The target is PCu(A)C, a copper chaperone from Sphingomonadales, and the sequence used may be just one domain of it. The site is a stretch of strands and neighbouring loops that mixes nonpolar side chains, exposed backbone and charges.

Target sequence: MKRLTLFAAFVLAGSTALSACGSSDEPAEEAKPAERLVAEGGKLVLPAVSGRPAAVYFDITYNSGGAPIMESASVEGAEKTEIHATDMKNGAAMMGVAAPIAMFARKTIKFEPGGYHLMVMDPADSWKAGDSTNVTIKLDNGEETTFPVEIQAAGDER

Starting binder: DDYDEEEYLYEIFEEFVRYIYDQLVNNPLFRKLIFENDDDDDLDDLKEYIRRRFKKYLKYKKVDEEYYYELEELLEEHVEELAESIIEELKQ

Predicted structure:
Amino acid sequence: MKRLTLFAAFVLAGSTALSACGSSDEPAEEAKPAERLVAEGGKLVLPAVSGRPAAVYFDITYNSGGAPIMESASVEGAEKTEIHATDMKNGAAMMGVAAPIAMFARKTIKFEPGGYHLMVMDPADSWKAGDSTNVTIKLDNGEETTFPVEIQAAGDER
Amino acid sequence: DDYDEEEYLYEIFEEFVRYIYDQLVNNPLFRKLIFENDDDDDLDDLKEYIRRRFKKYLKYKKVDEEYYYELEELLEEHVEELAESIIEELKQ
């Protein structure tokens, strides 16, 4: 009880002119406790050839400890999604299923061309450039986030 | 017998150590994660990651659950050294 209302006591009981002290300089509802798993900048790039996989890119940040592993990804409208990485071997890019991705505290993992990406098998026929769909990322500790991605035509990623 | 069991458990542990070390030190995206955003918590996070990977490794190898406690304690004796060694190799 007391621990759950600690912030409420600060807000309700302590509203005095002492606000001029300036020792508390945190922005108001800035995201310090907001989201443990946050993704942004999501894009889904349609294949140039129908029947090939789509690629998904985004930035994702974990704001807690325990170093959970990214366990799975899914995209609304697709039956199968895999987490892939592009690796450089002997000067040539090699793509394949990613090694398990660690979610270190306060680090942003970038799903970007030449790095990590989702491979979305059998993209929905209804997907058109300019539309949106949702991606869900699930960690092995049971945490997950669902975020929108903007659908783009092939070539818009150039 | 207990002697054969101890050798079996230590072989499982050493196999994992070689596996995880090679996987991480040869992963350019993991190297980028460590170098580009150097953080004081990286050692602790890597230790936690290794612990999680070990639990999954034991299940994947279908190790009898009666040995999990002993194997996890064996990992705890070495996990800091292992994590430090990985970070040192990545920073070369």
């Amino acid at each position: 009880m007391k621990r759950l209302t600690l912030f409420a006591a600060f807000v309700l009981a302590g509203s005095t002119a002492l606000s001029a002290c300036g020792s508390s300089d945190e922005p108001a509802e800035e995201a310090k406790p907001a989201e443990r798993l946050v993704a942004e900048g999501g894009k889904l790039v349609l294949p140039a050839v129908s029947g090939r996989p789509a690629a998904v890119y985004f930035d994702i940040t974990y704001n807690s400890g325990g170093a959970p592993i990214m366990e799975s990804a899914s995209v609304e409208g697709a039956e199968k999604t895999e987490i892939h990485a592009t690796d450089m071997k002997n000067g040539a890019a090699m793509m394949g299923v990613a090694a398990p991705i660690a979610m270190f505290a306060r680090k942003t993992i970038k799903f970007e061309p030449g790095g990590y990406h989702l491979m979305v098998m059998d993209p929905a026929d209804s997907w058109k450039a300019g539309d949106s769909t949702n991606v869900t990322i699930k960690l092995d500790n049971g945490e997950e986030t669902t975020f929108p991605v903007e659908i783009q035509a092939a070539g818009d990623e150039r | 017998d207990d002697y054969d069991e101890e050798e079996y458990l230590y072989e499982i542990f050493e196999e994992f150590v070689r596996y995880i070390y090679d996987q991480l030190v040869n992963n350019p995206l993991f190297r980028k994660l460590i170098f580009e955003n150097d953080d004081d918590d990286d050692l602790d996070d890597l230790k936690e990651y290794i612990r999680r990977r070990f639990k999954k490794y034991l299940k994947y190898k279908k190790v009898d659950e009666e040995y999990y406690y002993e194997l996890e304690e064996l990992l705890e004796e070495h996990v800091e050294e292992l994590a430090e060694s990985i970070i040192e190799e990545l920073k070369q």

The binder is helical. Its second helix, its third helix and the acidic loop between them face the target from Gly66 and Ile69, past Pro100 and Phe104, to Arg106 and Lys107. All structures and outcomes here are computed, and none has been checked by experiment.

## Variant 1: Q23L and R53M

With Q23L and R53M, predicted affinity is lower than for the starting design. In the binder's first helix, Gln23 rests against target Ala99, which leucine only grazes. In the third helix, Arg53 lies across target Ile69 and Pro100, while the shorter, neutral methionine keeps just Pro100. Binder Tyr60 picks up target Met95, but the packing lost at either replacement may matter more.

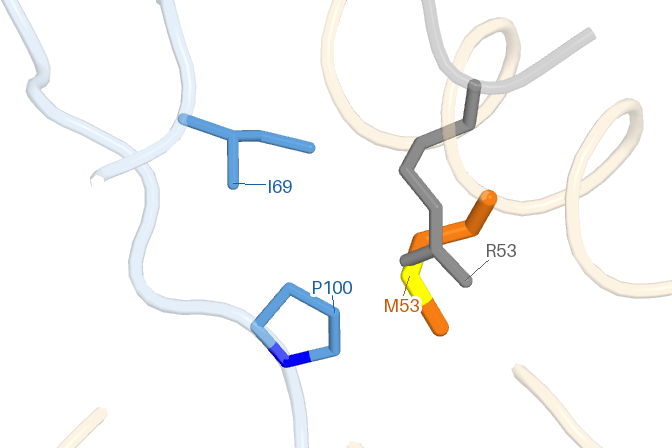
R53M beside target Ile69 and Pro100, with the old side chain gray, the new one orange and the target's residues blue. Dashes in these pictures mark polar contacts in a single prediction; the text counts only contacts that most of the models share.

## Variant 2: I34L

Our model estimates that I34L boosts binding. Both side chains touch target Phe104 from the second helix, but with leucine the backbone hydrogen bond to target Lys107 moves from binder residue 33 to 34. Binder Glu36 also settles against target Lys107 and Thr108, bonding to the latter's backbone. Leucine branches farther from the main chain, which may let this segment seat better. I34L is carried forward.

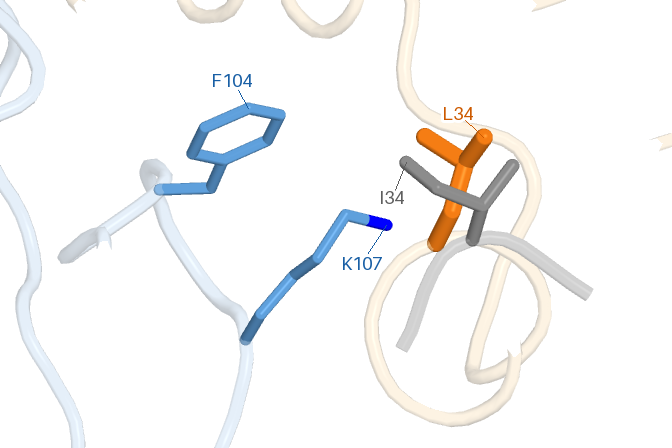
I34L with target Phe104 and Lys107.

## Variant 3: L34F

For L34F, predicted binding goes down sharply. The ring touches target Phe104 and Lys107, but the backbone bond to Lys107 disappears, as do binder Glu36's contacts. The extra bulk probably holds the loop away from the target strand.

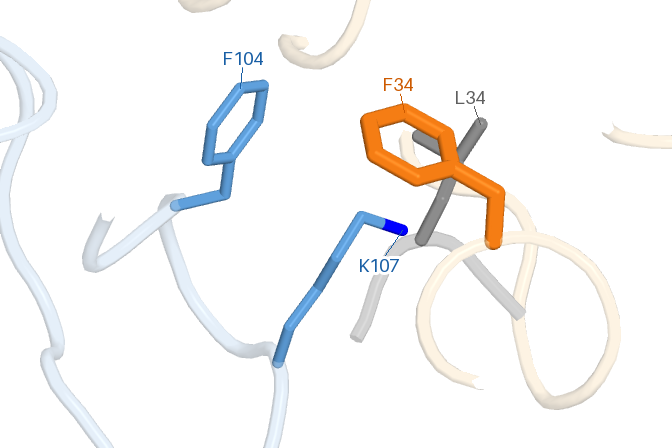
L34F with target Phe104 and Lys107, the old binder laid onto the new pose.

## Variant 4: R52M

R52M pushes predicted binding far downward. From the third helix, Arg52 hydrogen bonds to the backbone of target Gly66 and Ala67, lies along Pro68 and Ile69, and forms a salt bridge with Asp140. Methionine offers only nonpolar contact, with Ile69 and Pro100, and the binder shifts. The charged guanidinium group appears to anchor this end.

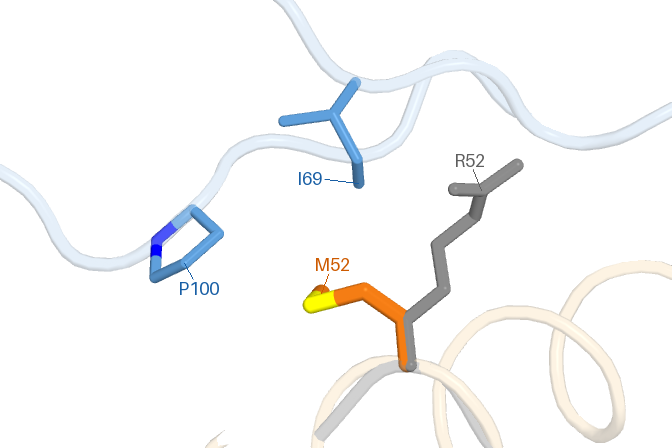
R52M with target Ile69 and Pro100, the old binder laid onto the new pose.

## Variant 5: R53K

After R53K, the binder is expected to hold the target much more loosely than the running best does. Lysine keeps the charge but only skims target Ile69 and Pro100. Binder Tyr49 and Arg52 also lose their bonds to the backbone of target Pro100 and Ala67, respectively. Arginine's reach and flat tip seem to count for more than charge alone.

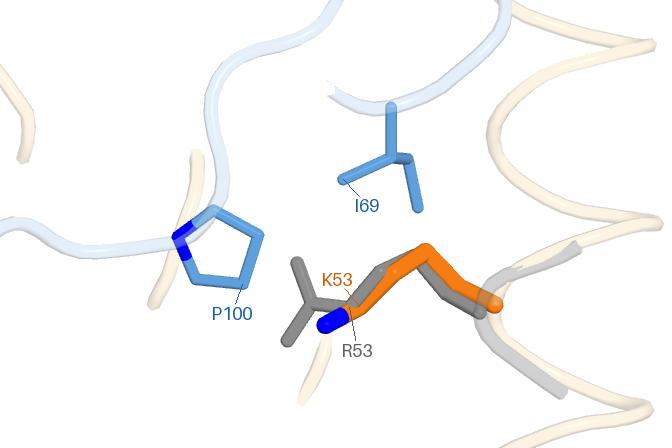
R53K with target Ile69 and Pro100.

## Variant 6: E36K and L46A

The E36K, L46A variant has far lower predicted affinity than the running best, and the model cannot place it reliably. Lysine brings a positive charge to a loop position beside target Lys107, while alanine removes the third-helix leucine that meets target Phe104. Repulsion and a cavity are both plausible causes.

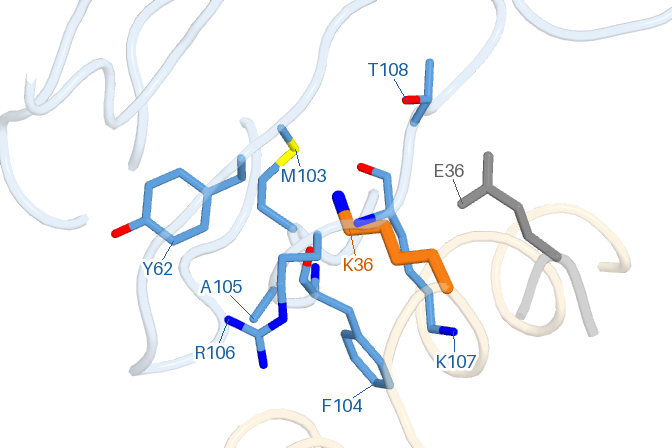
E36K laid onto the earlier design's pose, near target Phe104, Arg106, Lys107 and Thr108.

## Variant 7: Y49F and R52I

The model estimates that Y49F with R52I greatly diminishes binding, leaving no trustworthy pose. Tyr49, in the third helix, touches target Ile69 and Ala102 and bonds to the Pro100 backbone; phenylalanine lacks its hydroxyl. Isoleucine cannot supply Arg52's polar bonds. Since losing that arginine is already costly, the hydroxyl's own worth remains unclear.

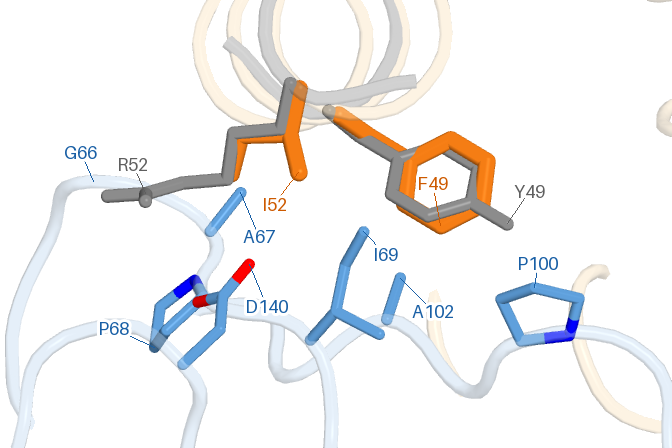
Y49F and R52I laid onto the earlier design's pose, near target Gly66, Ile69, Pro100 and Asp140.

## Variant 8: F30Y

With F30Y, computed binding drops steeply. Phe30, in the second helix, sits against target Phe104. Tyrosine gives that up to touch Ala102 and hydrogen bond to the backbone of Pro100 and Ala102, while binder Glu36 loses its bond to the target Thr108 backbone. The new bonds apparently come at the price of a better ring position.

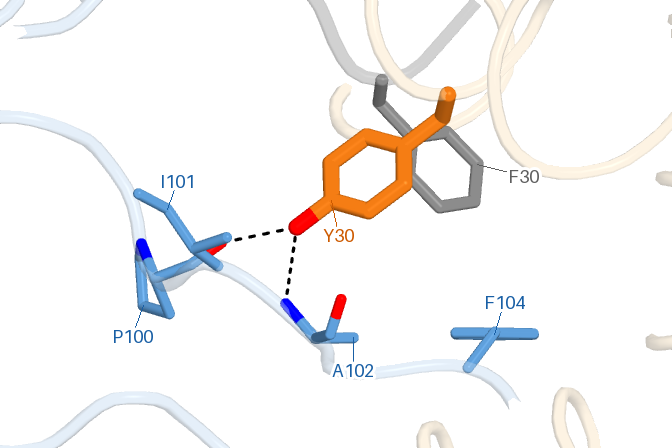
F30Y with target Pro100, Ile101, Ala102 and Phe104.

## Variant 9: L29A and L33Q

Together, L29A and L33Q move predicted binding downward. Both lie in the second helix. Leu29 covers target Gly115 and Tyr116, whereas alanine reaches only Tyr116. Gln33 retains leucine's contacts with target Lys107 and Ile109 and adds a bond to the Ala102 backbone. Reduced nonpolar coverage may explain the loss, though neither replacement is isolated.

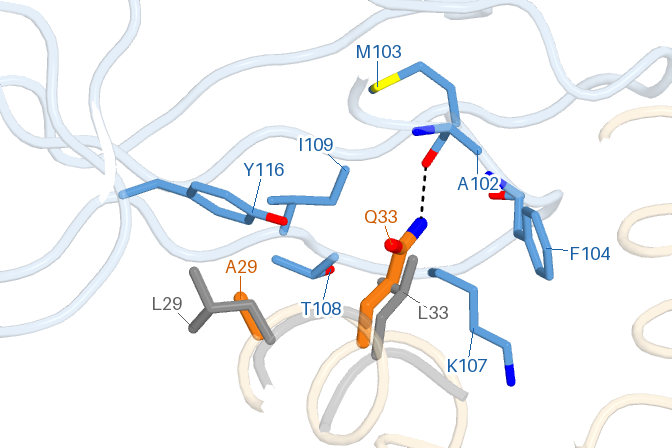
L33Q and L29A near target Ala102, Lys107, Ile109 and Tyr116.

## Variant 10: L29M, E36R, Y49W and R53K

After L29M, E36R, Y49W and R53K, the predicted hold is far looser than that of the running best, with no dependable pose. Methionine changes the shape facing target Tyr116, arginine puts a like charge near target Lys107, and tryptophan enlarges the ring beside target Ile69. R53K is damaging alone, so the others cannot be judged.

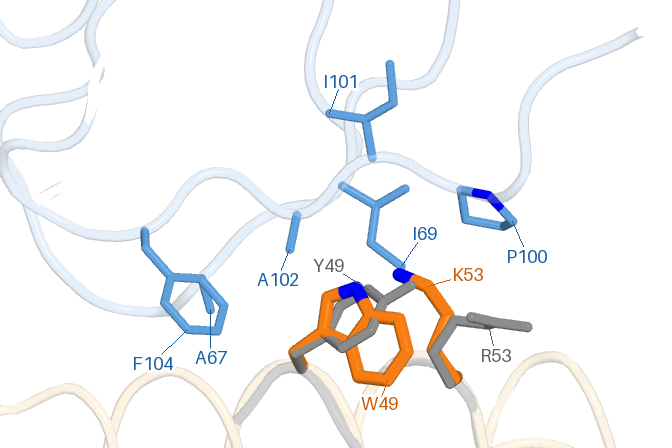
Y49W and R53K laid onto the earlier design's pose, near target Ile69, Pro100 and Ala102.

## Variant 11: D45F, E48D, Y49F and R53M

Combining D45F, E48D, Y49F and R53M gives much lower predicted affinity and a different pose. Asp45 touches target Phe104 and bonds to the Ala105 backbone, whereas Phe45 meets Gly66. Residue 48 leaves target Gly66 and Ala67, and Phe49 loses the Pro100 bond, although Met53 keeps target Ile69 and Pro100. The third helix may need those hydrogen bonds to stay in register.

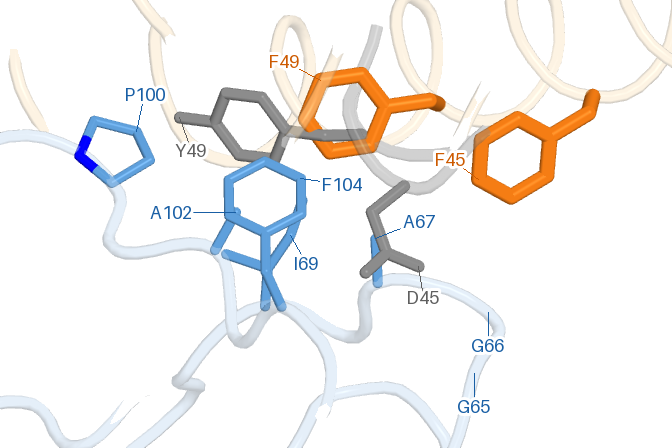
Y49F and D45F near target Gly66, Ala67, Pro100, Ala102 and Phe104.

## Variant 12: L29P, E48A, R52E and R53Y

By the model's estimate, L29P, E48A, R52E and R53Y weaken binding severely, and the binder's placement is uncertain. Proline can distort the second helix, and glutamate at 52 would repel its former partner, target Asp140. Alanine shortens the side chain facing target Gly66, and tyrosine puts a rigid ring near target Pro100. Any of these could contribute.

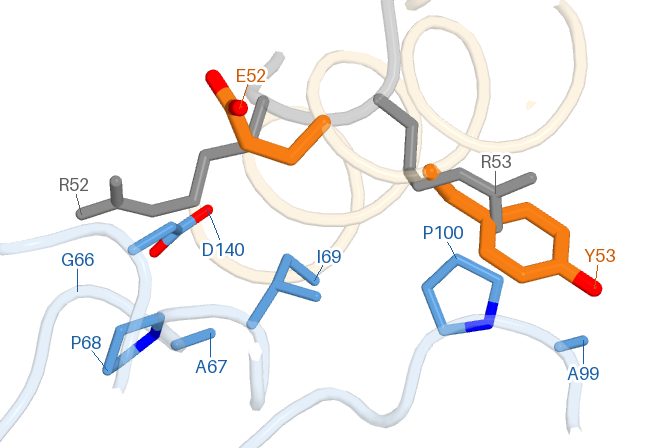
R52E and R53Y near target Gly66, Ile69, Pro100 and Asp140.

## Variant 13: E36Q and S85E

For E36Q with S85E, predicted binding goes up. Gln36 touches target Lys107 and Thr108 and bonds to the Thr108 backbone just as glutamate does, so a negative charge is dispensable here. Binder residue 85, in the fourth helix, stays off the target before and after. The contacts do not explain the gain. Both replacements are carried forward.

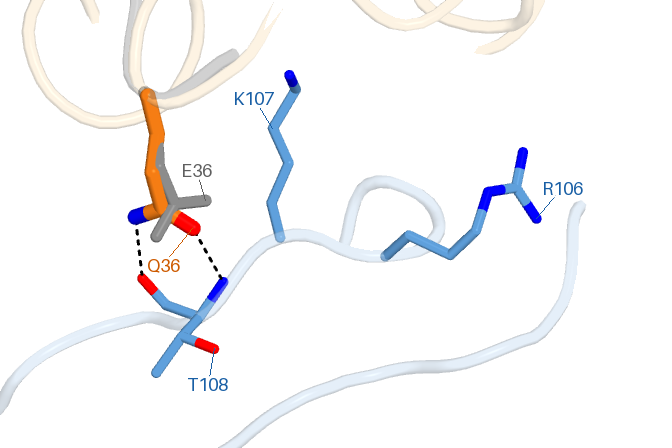
E36Q with target Arg106, Lys107 and Thr108.

## Variant 14: K32R, N37H, D42G and R53A

As a set, K32R, N37H, D42G and R53A drive predicted binding far down. Arg32 preserves the salt bridge to target Glu112. In the loop, His37 keeps asparagine's bond to the target Arg106 backbone but loses those to Lys107. Gly42 gives up a salt bridge to target Lys107, and Ala53 loses target Ile69. Binder Asp39 and Asp41 also release target Arg106, so the loop's polar network seems to unravel.

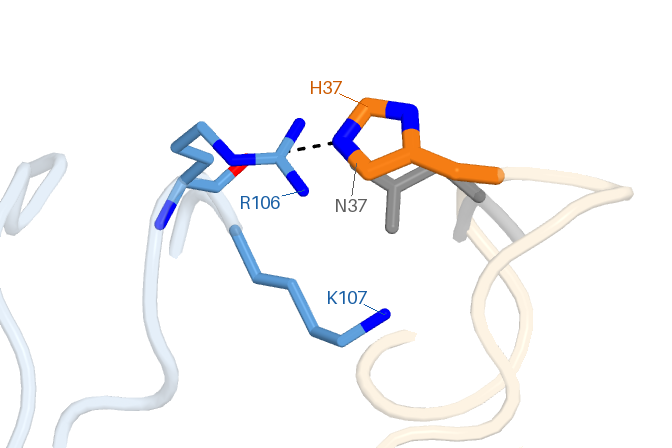
N37H with target Arg106 and Lys107.

## Variant 15: N37W

After N37W, the binder is predicted to grip far more weakly than the running best does, and no convincing pose emerges. Asn37 ties the loop to target Arg106 and Lys107 through hydrogen bonds. A bulky indole probably cannot fit that space or reproduce the small amide's bonding.

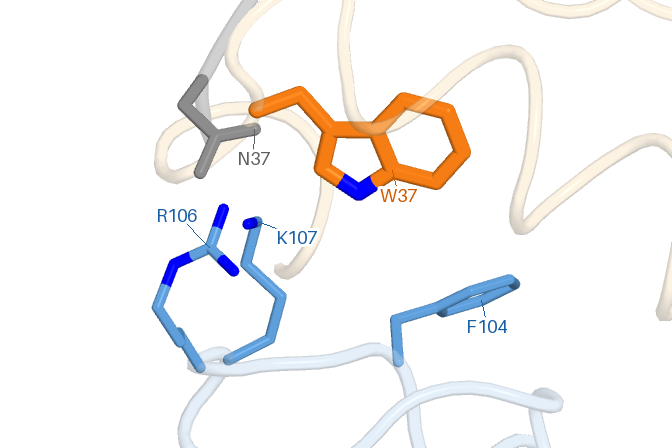
N37W with target Phe104, Arg106 and Lys107.

## Variant 16: Y21F, L33N, E48D and E70K

The variant carrying Y21F, L33N, E48D and E70K has higher predicted affinity than the running best. Binder residues 21 and 70, in the first and fourth helices, make no lasting target contact. Asn33 keeps target Ile109 but leaves Lys107, and Asp48 keeps target Gly66 but leaves Ala67. Meanwhile binder Asn37 settles against target Lys107, and binder Tyr49 against target Phe104. Shorter side chains may make room for these neighbours, but no single replacement can be credited. All four are carried forward.

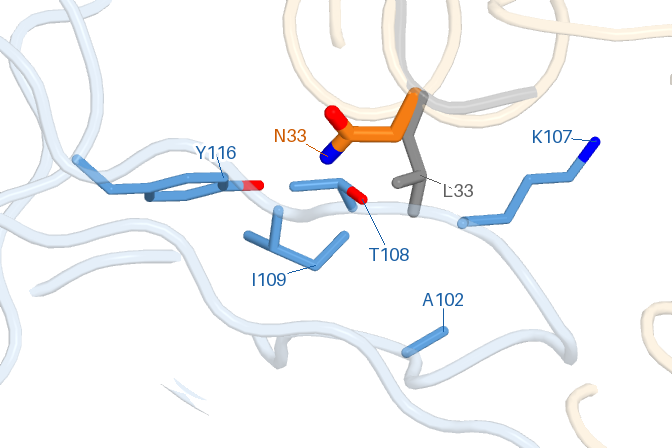
L33N near target Lys107, Thr108, Ile109 and Tyr116.

## Variant 17: F30L

The model estimates that F30L diminishes binding greatly. Leucine still touches target Phe104, but binder Asn37 loses its hydrogen bonds to target Arg106 and Lys107. New polar links, from binder Asp45 to target Lys107 and binder Asp48 to target Gly66, do not compensate. Taken with F30Y, this suggests that the plain phenyl ring helps position the loop.

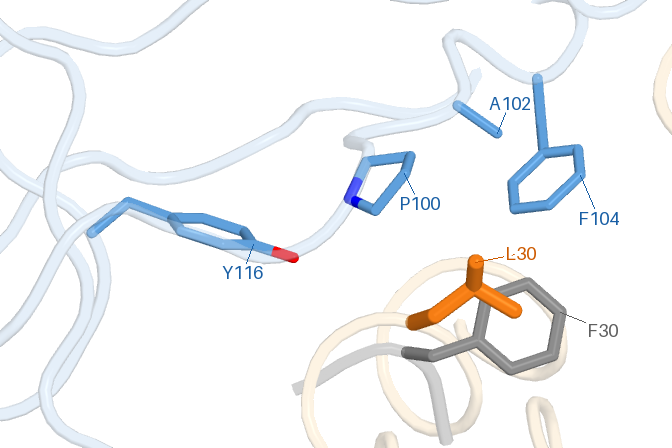
F30L with target Pro100, Ala102, Phe104 and Tyr116.

## Variant 18: L34Q and R53K

With L34Q and R53K, expected binding falls sharply and the pose moves. Gln34 touches target Phe104 and Ile109 and bonds to the Ala102 backbone, but the Lys107 backbone bond is gone. Lys53 trades target Pro100 for Ile69, and binder Gln36 loses its packing with target Lys107 and Thr108. A polar group may suit position 34 poorly, though R53K could account for the drop.

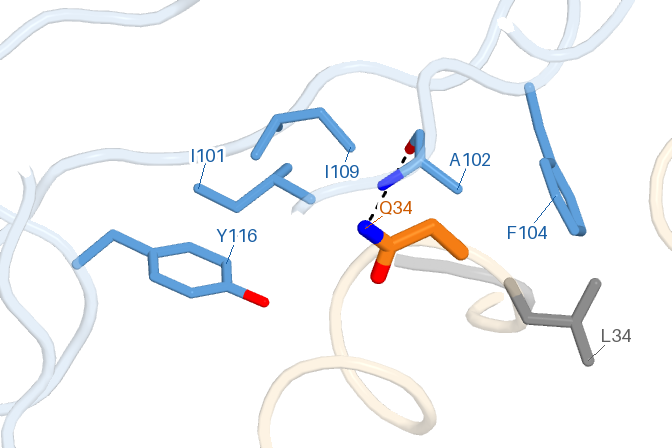
L34Q near target Ala102, Phe104 and Ile109, the old binder laid onto the new pose.

## The final design

The best design overall is variant 16, carrying Y21F, L33N, I34L, E36Q, E48D, E70K and S85E. It is predicted to bind far better than the start, with a confidently modelled interface.

Final binder: DDYDEEEYLYEIFEEFVRYIFDQLVNNPLFRKNLFQNDDDDDLDDLKDYIRRRFKKYLKYKKVDEEYYYKLEELLEEHVEELAEEIIEELKQ

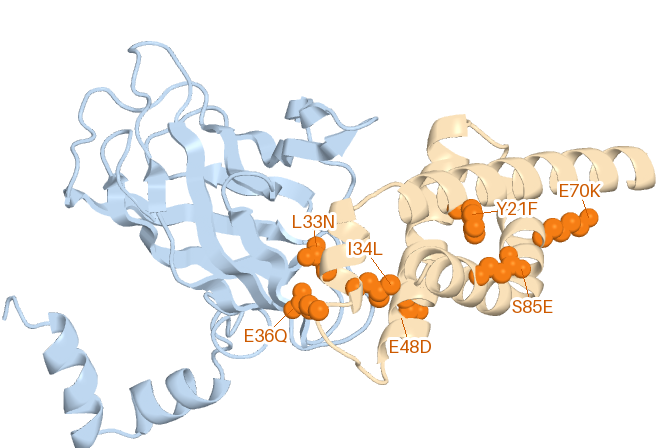
The whole final complex, with the target pale blue, the binder pale orange and the side chains that differ from the start as orange spheres.

## What this target wants

The predictions favor a closely fitted nonpolar cluster around target Phe104, with phenylalanine at binder position 30 and leucine at 34. Binder Leu46 completes that cluster, and Leu29 covers target Tyr116, though both are changed only alongside other residues.

Along target Arg106 to Thr108, they favor a hydrogen-bonding loop, with asparagine at binder position 37 and glutamine or glutamate at 36. The best design also keeps binder Asp39, Asp41 and Asp42 paired with target Arg106 and Lys107, and binder Lys32 with target Glu112.

At the other end, they favor arginine at binder position 52, for the target's Gly66 loop and Asp140, and at 53, against target Pro100. Binder Asp45 and Tyr49 add bonds to the target backbone, while positions 33 and 48 accept short polar side chains.

The predictions argue against bulky rings at binder positions 34 and 37, a hydroxyl or a smaller side chain at 30, and replacing either arginine, even with lysine at 53. Positive charge at 36 is suspect but never isolated. New contacts that displace the binder's loop from the target strand consistently accompany weaker predicted binding.